The target is a Eubacteriales protein containing an RNA polymerase sigma factor 70 region 4 type 2 domain. Its binding site is mostly helical and mixes hydrophobic side chains with charged ones.

Target sequence: MQNNLTLYANSKEAHFKMLYSAFDIVNNINEKIAELSSSAGDNNLSMYEIERLKNAKNELLRKRIRFIKFSAMLPYKQEKVLEMRCEKGMSWKSIATALQLGVATVKQIFNQIETDAEKYGGIF

The binder is a 119-residue nanobody with three variable loops, CDR1 to CDR3.

Starting sequence: QVQLVESGGGLVQAGGSLRLSCAASGIISNIELVGWYRQAPGKERELVAGILSVDGETYYADSVKGRFTISRDNAKNTVYLQMNSLKPEDTAVYYCAAYVRGRILLKYWGQGTQVTVSS

The predicted pose of the binder on its target:
């Protein structure tokens, strides 16, 4: 079942990565909508697909806004762990070295971020 | 691509008020959120208040709710933090931050402005 772009995120970590790059996804959705609007006549299938894409885009943007608010509320070090892992794509070891922490500690911080994001709601 | 300049800090007696300003310049159309943070000596930087660009929604840390108000003047590209009923525990360096939409989420920080509340 792959008819919603957000369904490709199989883990909380993958979801965070997707939300960091949400505007690349939005741009791709907008391009698809423009193609469907200009090349296909107004038929029921094309109109249904455009509506589905618009809904998916709006949901993604809503989740991104919620995610930015959530990430801004994190303690500074926790926000750095989230950014390094999910935006910059750093390994656990590289993050641990950069922050002068143990790898186990970095993973514990990340697990807490995932738990807190779920409790916050509206992100996943 | 975004520059933030804070002003308005200073020394004030407990119960007093200060208004902090965060003037934004550069490519500001992509700012998604402006936040005020503070860092007291020996403590981790913490969010105080934020304002979302999309709808102007505001939010506050519990410790300042009801005393501080964040607002935006779009004509001046400036975000304000009105701080009323100040307490000694509000003493910190206050920083403005902007979260900017791009291919990645970029964060820009101002230089900070000192707020000192004496009893």
């Amino acid at each position: 079942m792959q008819n919603n772009l957000t369904l490709y995120a199989n883990s909380k970590e993958a979801h965070f990565k997707m939300l960091y790059s949400a505007f690349d996804i939005v741009n791709n959705i907008n391009e698809k909508i423009a193609e469907l609007s200009s090349s296909a006549g107004d038929n029921n299938l094309s109109m249904y697909e455009i509506e589905r894409l618009k809904n998916a885009k709006n949901e993604l943007l809503r989740k991104r806004i919620r995610f930015i608010k959530f990430s801004a509320m994190l303690p500074y070090k926790q926000e750095k762990v989230l950014e390094m892992r999910c935006e910059k794509g750093m390994s656990w070891k590289s993050i641990a070295t950069a922050l002068q922490l143990g790898v186990a500690t970095v993973k514990q911080i990340f697990n807490q971020i995932e738990t807190d994001a779920e409790k916050y709601g509206g992100i996943f | 691509q975004v520059q933030l300049v804070e002003s308005g800090g200073g020394l004030v007696q407990a119960g007093g008020s200060l208004r902090l300003s965060c003037a934004a310049s550069g490519i500001i159309s992509n700012i998604e959120l402006v936040g005020w943070y503070r860092q007291a000596p020996g403590k981790e930087r913490e969010l105080v208040a934020g304002i979302l660009s999309v709808d102007g929604e505001t939010y506050y840390a519990d410790s300042v709710k009801g005393r501080f108000t964040i607002s935006r003047d779009n004509a001046k590209n400036t975000v304000y933090l009105q701080m009323n009923s100040l307490k000694p525990e509000d003493t910190a360096v206050y920083y403005c931050a902007a979260y900017v939409r791009g291919r990645i989420l970029l964060k820009y920080w101002g230089q900070g402005t000192q707020v000192t509340v004496s009893s």

All structures and changes in binding described here are computed, not measured. Numbering runs sequentially along each chain rather than following an antibody scheme, and residues belong to the binder unless marked as the target's. Each mutant is made from, and compared with, the best design so far, called the incumbent.

## Mutant 1

Q: Y59 in CDR2 rests against target K69 and M73. How would you rate Y59M?

A: Highly beneficial, by prediction, and it becomes the incumbent. Methionine keeps both partners, while L52 shifts from target I65 to K69. A flexible hydrophobic chain probably fits here better than a rigid ring.

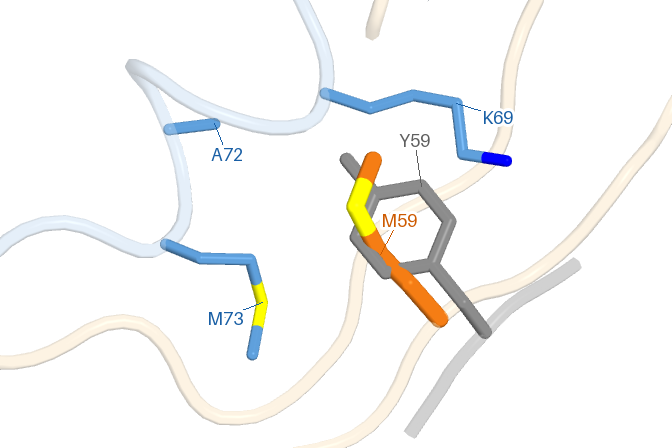
Y59M, with the old side chain gray, the new one orange, and target K69, A72 and M73 blue. Only one of the repeated predictions is pictured each time, with dashes for its possible hydrogen bonds; a bond that most other predictions lack is treated as absent in the text.

## Mutant 2

Q: L52 in CDR2 touches target K69. What is the expected effect of L52D?

A: Little change in binding is expected, so the incumbent stays. Aspartate touches target I65 and forms a salt bridge with target K69, which may only repay the cost of taking water away from the charges.

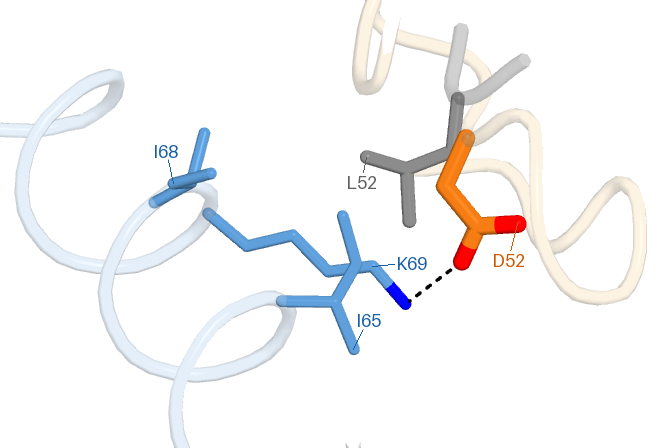
L52D beside target I65, I68 and K69.

## Mutant 3

Q: L33 in CDR1 lies against target I68. Does L33V make a weaker binder?

A: Yes, it is predicted to be much weaker. No reliable bound structure emerges, but the shorter, beta-branched valine may fail to reach this hydrophobic patch.

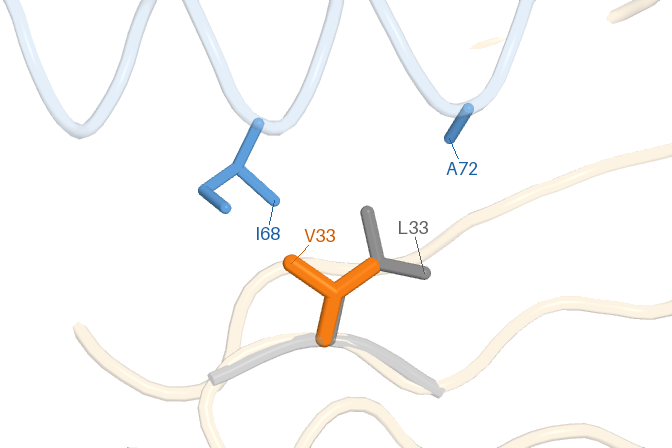
L33V overlaid on the incumbent's pose, near target I68 and A72.

## Mutant 4

Q: L52 touches target K69, M59 touches target K69 and M73, and I104 in CDR3 meets target E87. True or false: L52R, M59D and I104Y together weaken binding.

A: True, and the predicted loss is large. The binder cannot be placed with confidence. Arginine may repel target K69 and aspartate may suit target M73 poorly, but this mutant cannot separate the three effects.

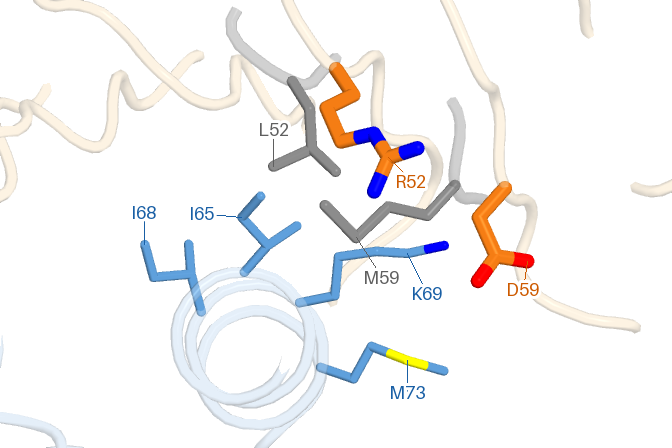
M59D and L52R with target I65, I68, K69 and M73.

## Mutant 5

Q: M59 sits against target K69 and M73. Could M59D alone weaken the interaction?

A: Yes, severely, according to the prediction. The bound arrangement is uncertain, but this position seems to need nonpolar contact despite the nearby lysine. This replacement could be enough to explain mutant 4.

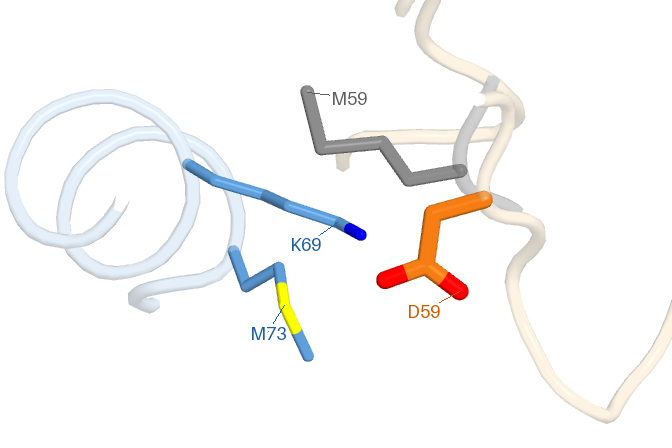
M59D beside target K69 and M73.

## Mutant 6

Q: L52 and M59 share target K69, and M59 also reaches target M73. With L52A and M59Y, is the binder stronger or weaker?

A: Far weaker, as modelled. Alanine only grazes target I65 and K69, and tyrosine holds just target M73. Undoing the gain at position 59 may explain much of the loss, leaving alanine's share unknown.

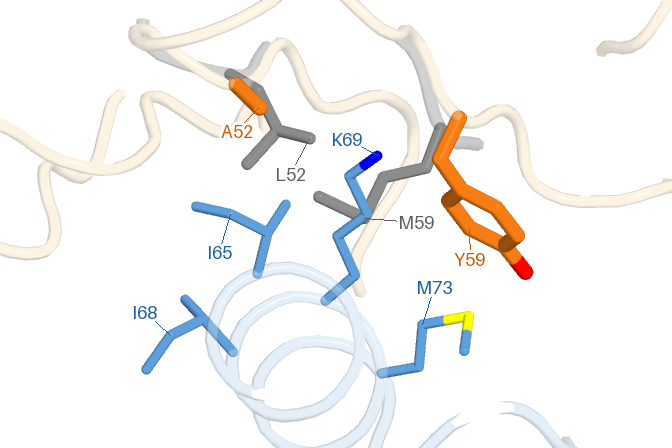
M59Y and L52A with target I65, I68, K69 and M73.

## Mutant 7

Q: In CDR3, Y99 touches target A72 and hydrogen-bonds to target E79, R103 brushes target D24, and K107 forms a salt bridge with target E79. How would you rate Y99W, R103K and K107R together?

A: Neutral, by prediction, so the incumbent stays. W99 covers target I68 and A72 but loses the hydrogen bond, and K103 remains peripheral. R107 pairs with target E79 and E83, yet approaches the like-charged target K80. Gains and losses plausibly cancel.

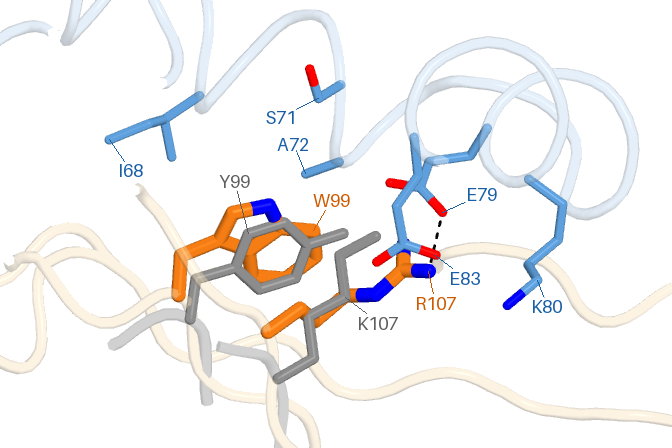
Y99W and K107R with target I68, S71, A72, E79, K80 and E83.

## Mutant 8

Q: L33 contacts target I68. What should L33P do to binding?

A: It is expected to diminish binding greatly. There is no dependable complex to inspect, but proline lacks leucine's reach, as valine does, and may also distort the backbone.

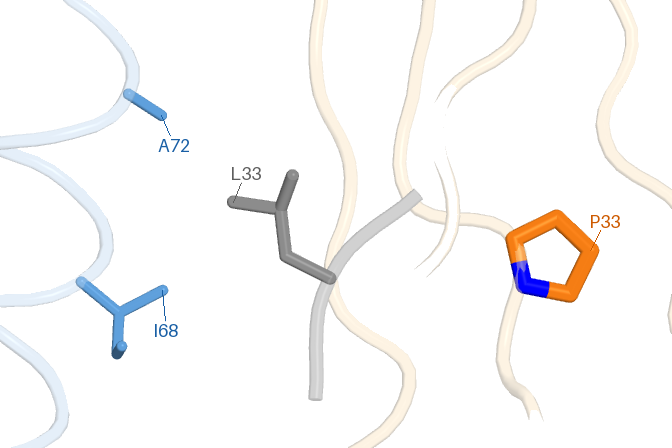
L33P overlaid on the incumbent's pose, near target I68 and A72.

## Mutant 9

Q: L52 leans on target K69. Does L52I make the binder weaker?

A: Not weaker, just about equivalent in the prediction, and leucine stays. Isoleucine keeps the same contact. Taken with L52D, this suggests a fairly tolerant position.

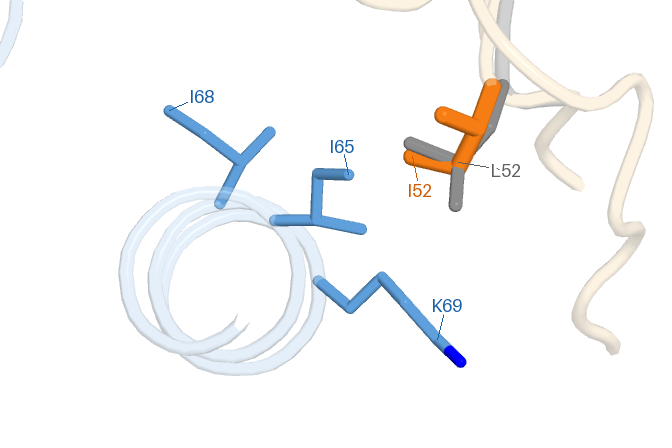
L52I beside target I65, I68 and K69.

## Mutant 10

Q: K107 pairs its charge with target E79. True or false: K107Q weakens binding.

A: True; computed binding falls sharply. No trustworthy pose results. Glutamine is polar but neutral, so the loss of the salt bridge is the likely cause.

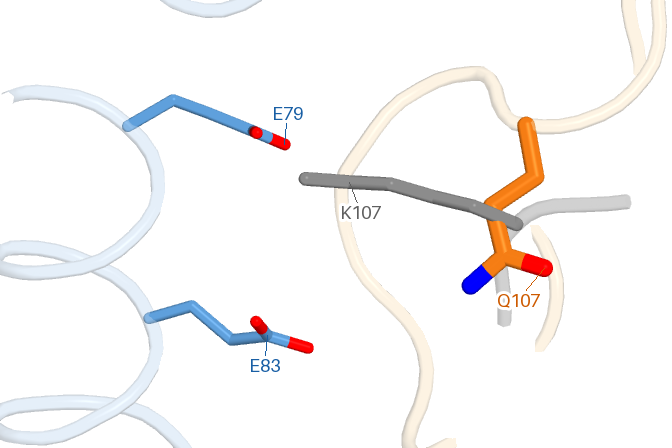
K107Q beside target E79 and E83.

## Mutant 11

Q: In CDR2, V54 touches target I65 and E57 forms a salt bridge with target K69, while Y99 engages target A72 and E79. Could V54F, E57L and Y99G weaken the interaction?

A: Yes, a large loss is predicted, and the binder's placement becomes uncertain. Removing both a charge pair and a hydrogen-bonding ring is probably costly, although no single replacement can be blamed.

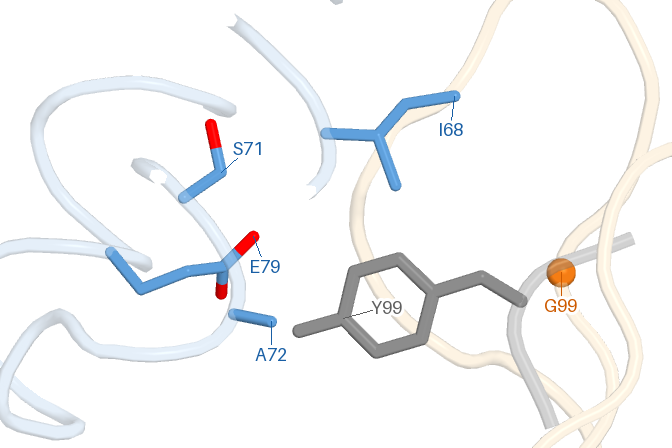
Y99G with target I68, S71, A72 and E79.

## Mutant 12

Q: E32 in CDR1 forms a salt bridge with target R64. Would E32S give a stronger or weaker binder?

A: Much weaker, by prediction, with no convincing bound structure. Serine is short and uncharged, and presumably cannot stand in for glutamate opposite the arginine.

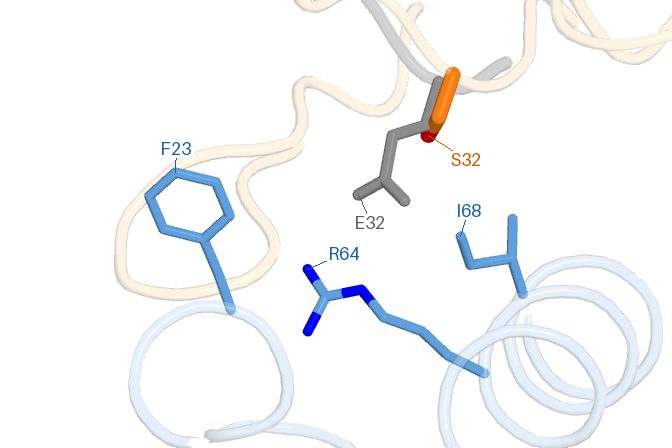
E32S beside target F23, R64 and I68.

## Mutant 13

Q: L105 in CDR3 nestles against target Y20 and I68, and its backbone hydrogen-bonds to target E87. How would you rate L105W?

A: Very harmful, as computed. Tryptophan adds contacts with target F67 and S71, but the backbone bond disappears and M59 leaves target M73. The bulky ring may disturb how the binder seats.

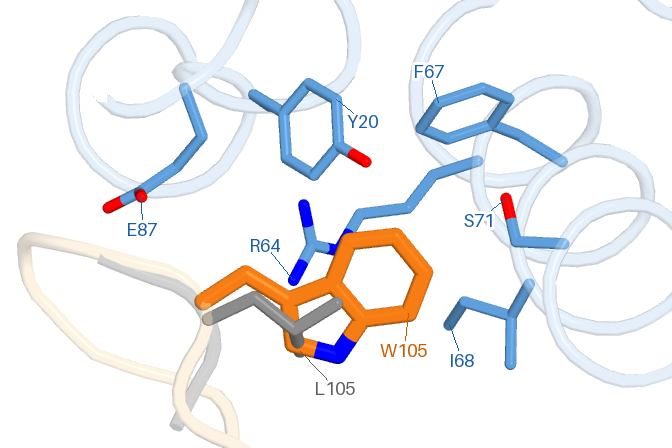
L105W with target Y20, R64, F67, I68, S71 and E87.

## Mutant 14

Q: K107 bridges to target E79. What is the expected effect of K107R alone?

A: It is expected to diminish binding. The salt bridge survives, but the hydrogen bonds from Y99 to target E79 and from L105 to target E87 are lost. Arginine's broader tip may unsettle its neighbours, a cost perhaps offset by the other replacements in mutant 7.

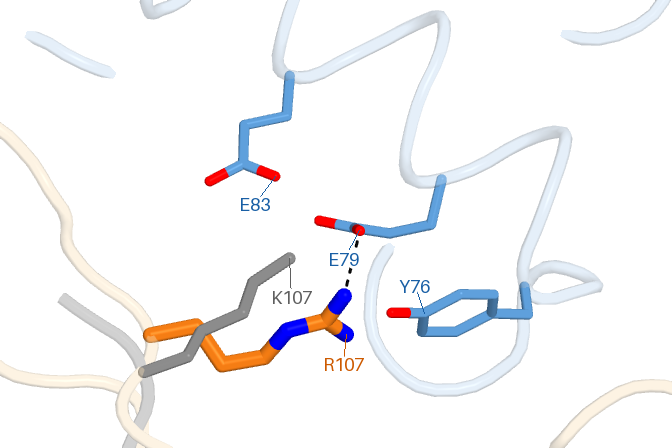
K107R beside target Y76, E79 and E83.

## Mutant 15

Q: L52 touches target K69, R103 skims target D24, and L105 engages target Y20, I68 and E87. Do L52S, R103H and L105F make a weaker binder?

A: Yes, far weaker in the prediction. H103 hydrogen-bonds to target D24 and F105 keeps leucine's partners, but S52 makes scant contact and framework E44 loses target Y76 and K77. A ring at position 105 may again alter the seating, though the cause is not isolated.

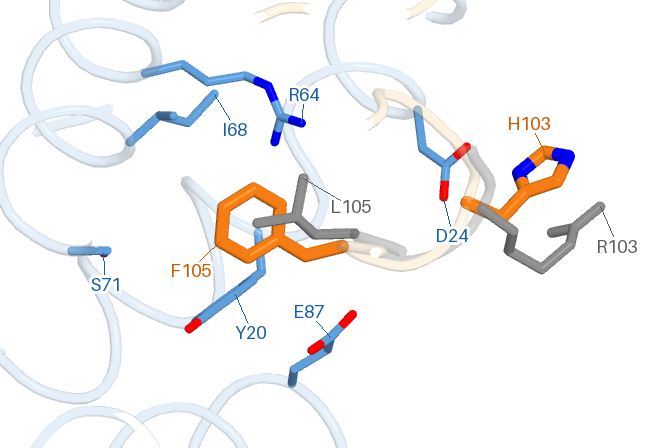
L105F and R103H with target Y20, D24, R64, I68, S71 and E87.

## Mutant 16

Q: V54 contacts target I65, and I104 lies against target E87. True or false: V54L with I104T weakens binding.

A: False; predicted binding strengthens, and this mutant becomes the incumbent. T104 hydrogen-bonds to target E87 as L105's backbone lets go of it, and L54 makes no lasting contact. A hydroxyl plausibly suits the carboxylate better than a hydrocarbon does, but neither replacement is tested alone.

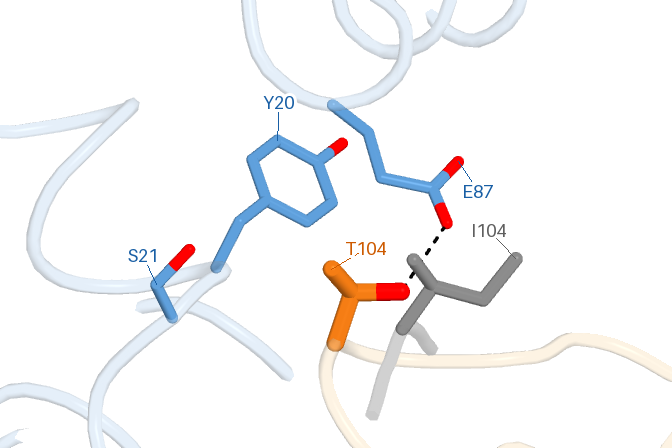
I104T beside target Y20, S21 and E87.

## Mutant 17

Q: L33 now touches target I68 and A72, R103 grazes target Y20, S21 and D24, and L106 in CDR3 just reaches target E87. Could L33F, R103H and L106K weaken the interaction?

A: Unlikely; they are predicted to strengthen it, and all three are kept. F33 retains both hydrophobic partners, H103 hydrogen-bonds to target D24, and K106 forms a salt bridge with target E87. Turning marginal contacts into specific polar ones probably helps, although the individual contributions are unknown.

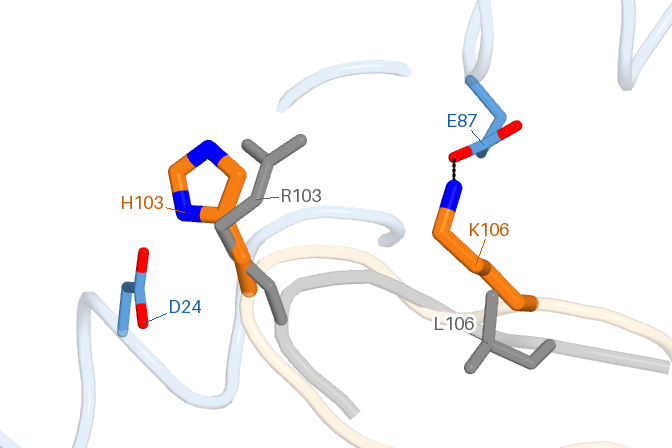
R103H and L106K with target D24 and E87.

## The resulting design

Mutant 17 is the best overall, carrying L33F, V54L, Y59M, R103H, I104T and L106K. It is predicted to bind far better than the starting design, and its interface is modelled with confidence.

Final sequence: QVQLVESGGGLVQAGGSLRLSCAASGIISNIEFVGWYRQAPGKERELVAGILSLDGETMYADSVKGRFTISRDNAKNTVYLQMNSLKPEDTAVYYCAAYVRGHTLKKYWGQGTQVTVSS

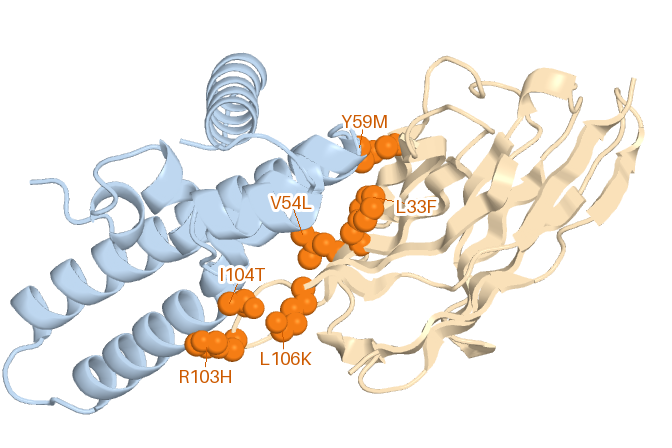
The whole complex, with the target pale blue, the binder pale orange, and side chains that differ from the start as orange spheres.

The predictions favor hydrophobic cover over target I68, A72 and M73, provided by leucine or phenylalanine at binder position 33, methionine at 59, an aromatic ring at 99 and leucine at 105. Framework Y37, E44, R45, L47 and W109 also meet the target, but are never varied.

Around that patch, they favor complementary charges, especially E32 for target R64 and K107 for target E79. E57 pairs with target K69, H103 with target D24, and T104 and K106 with target E87, though these are tested only in combination. Position 52 accepts leucine, isoleucine or aspartate.

They argue against valine or proline at 33, aspartate or tyrosine at 59, tryptophan and possibly phenylalanine at 105, and removing the charge at 32 or 107. At 107, even arginine on its own is predicted to serve less well than lysine.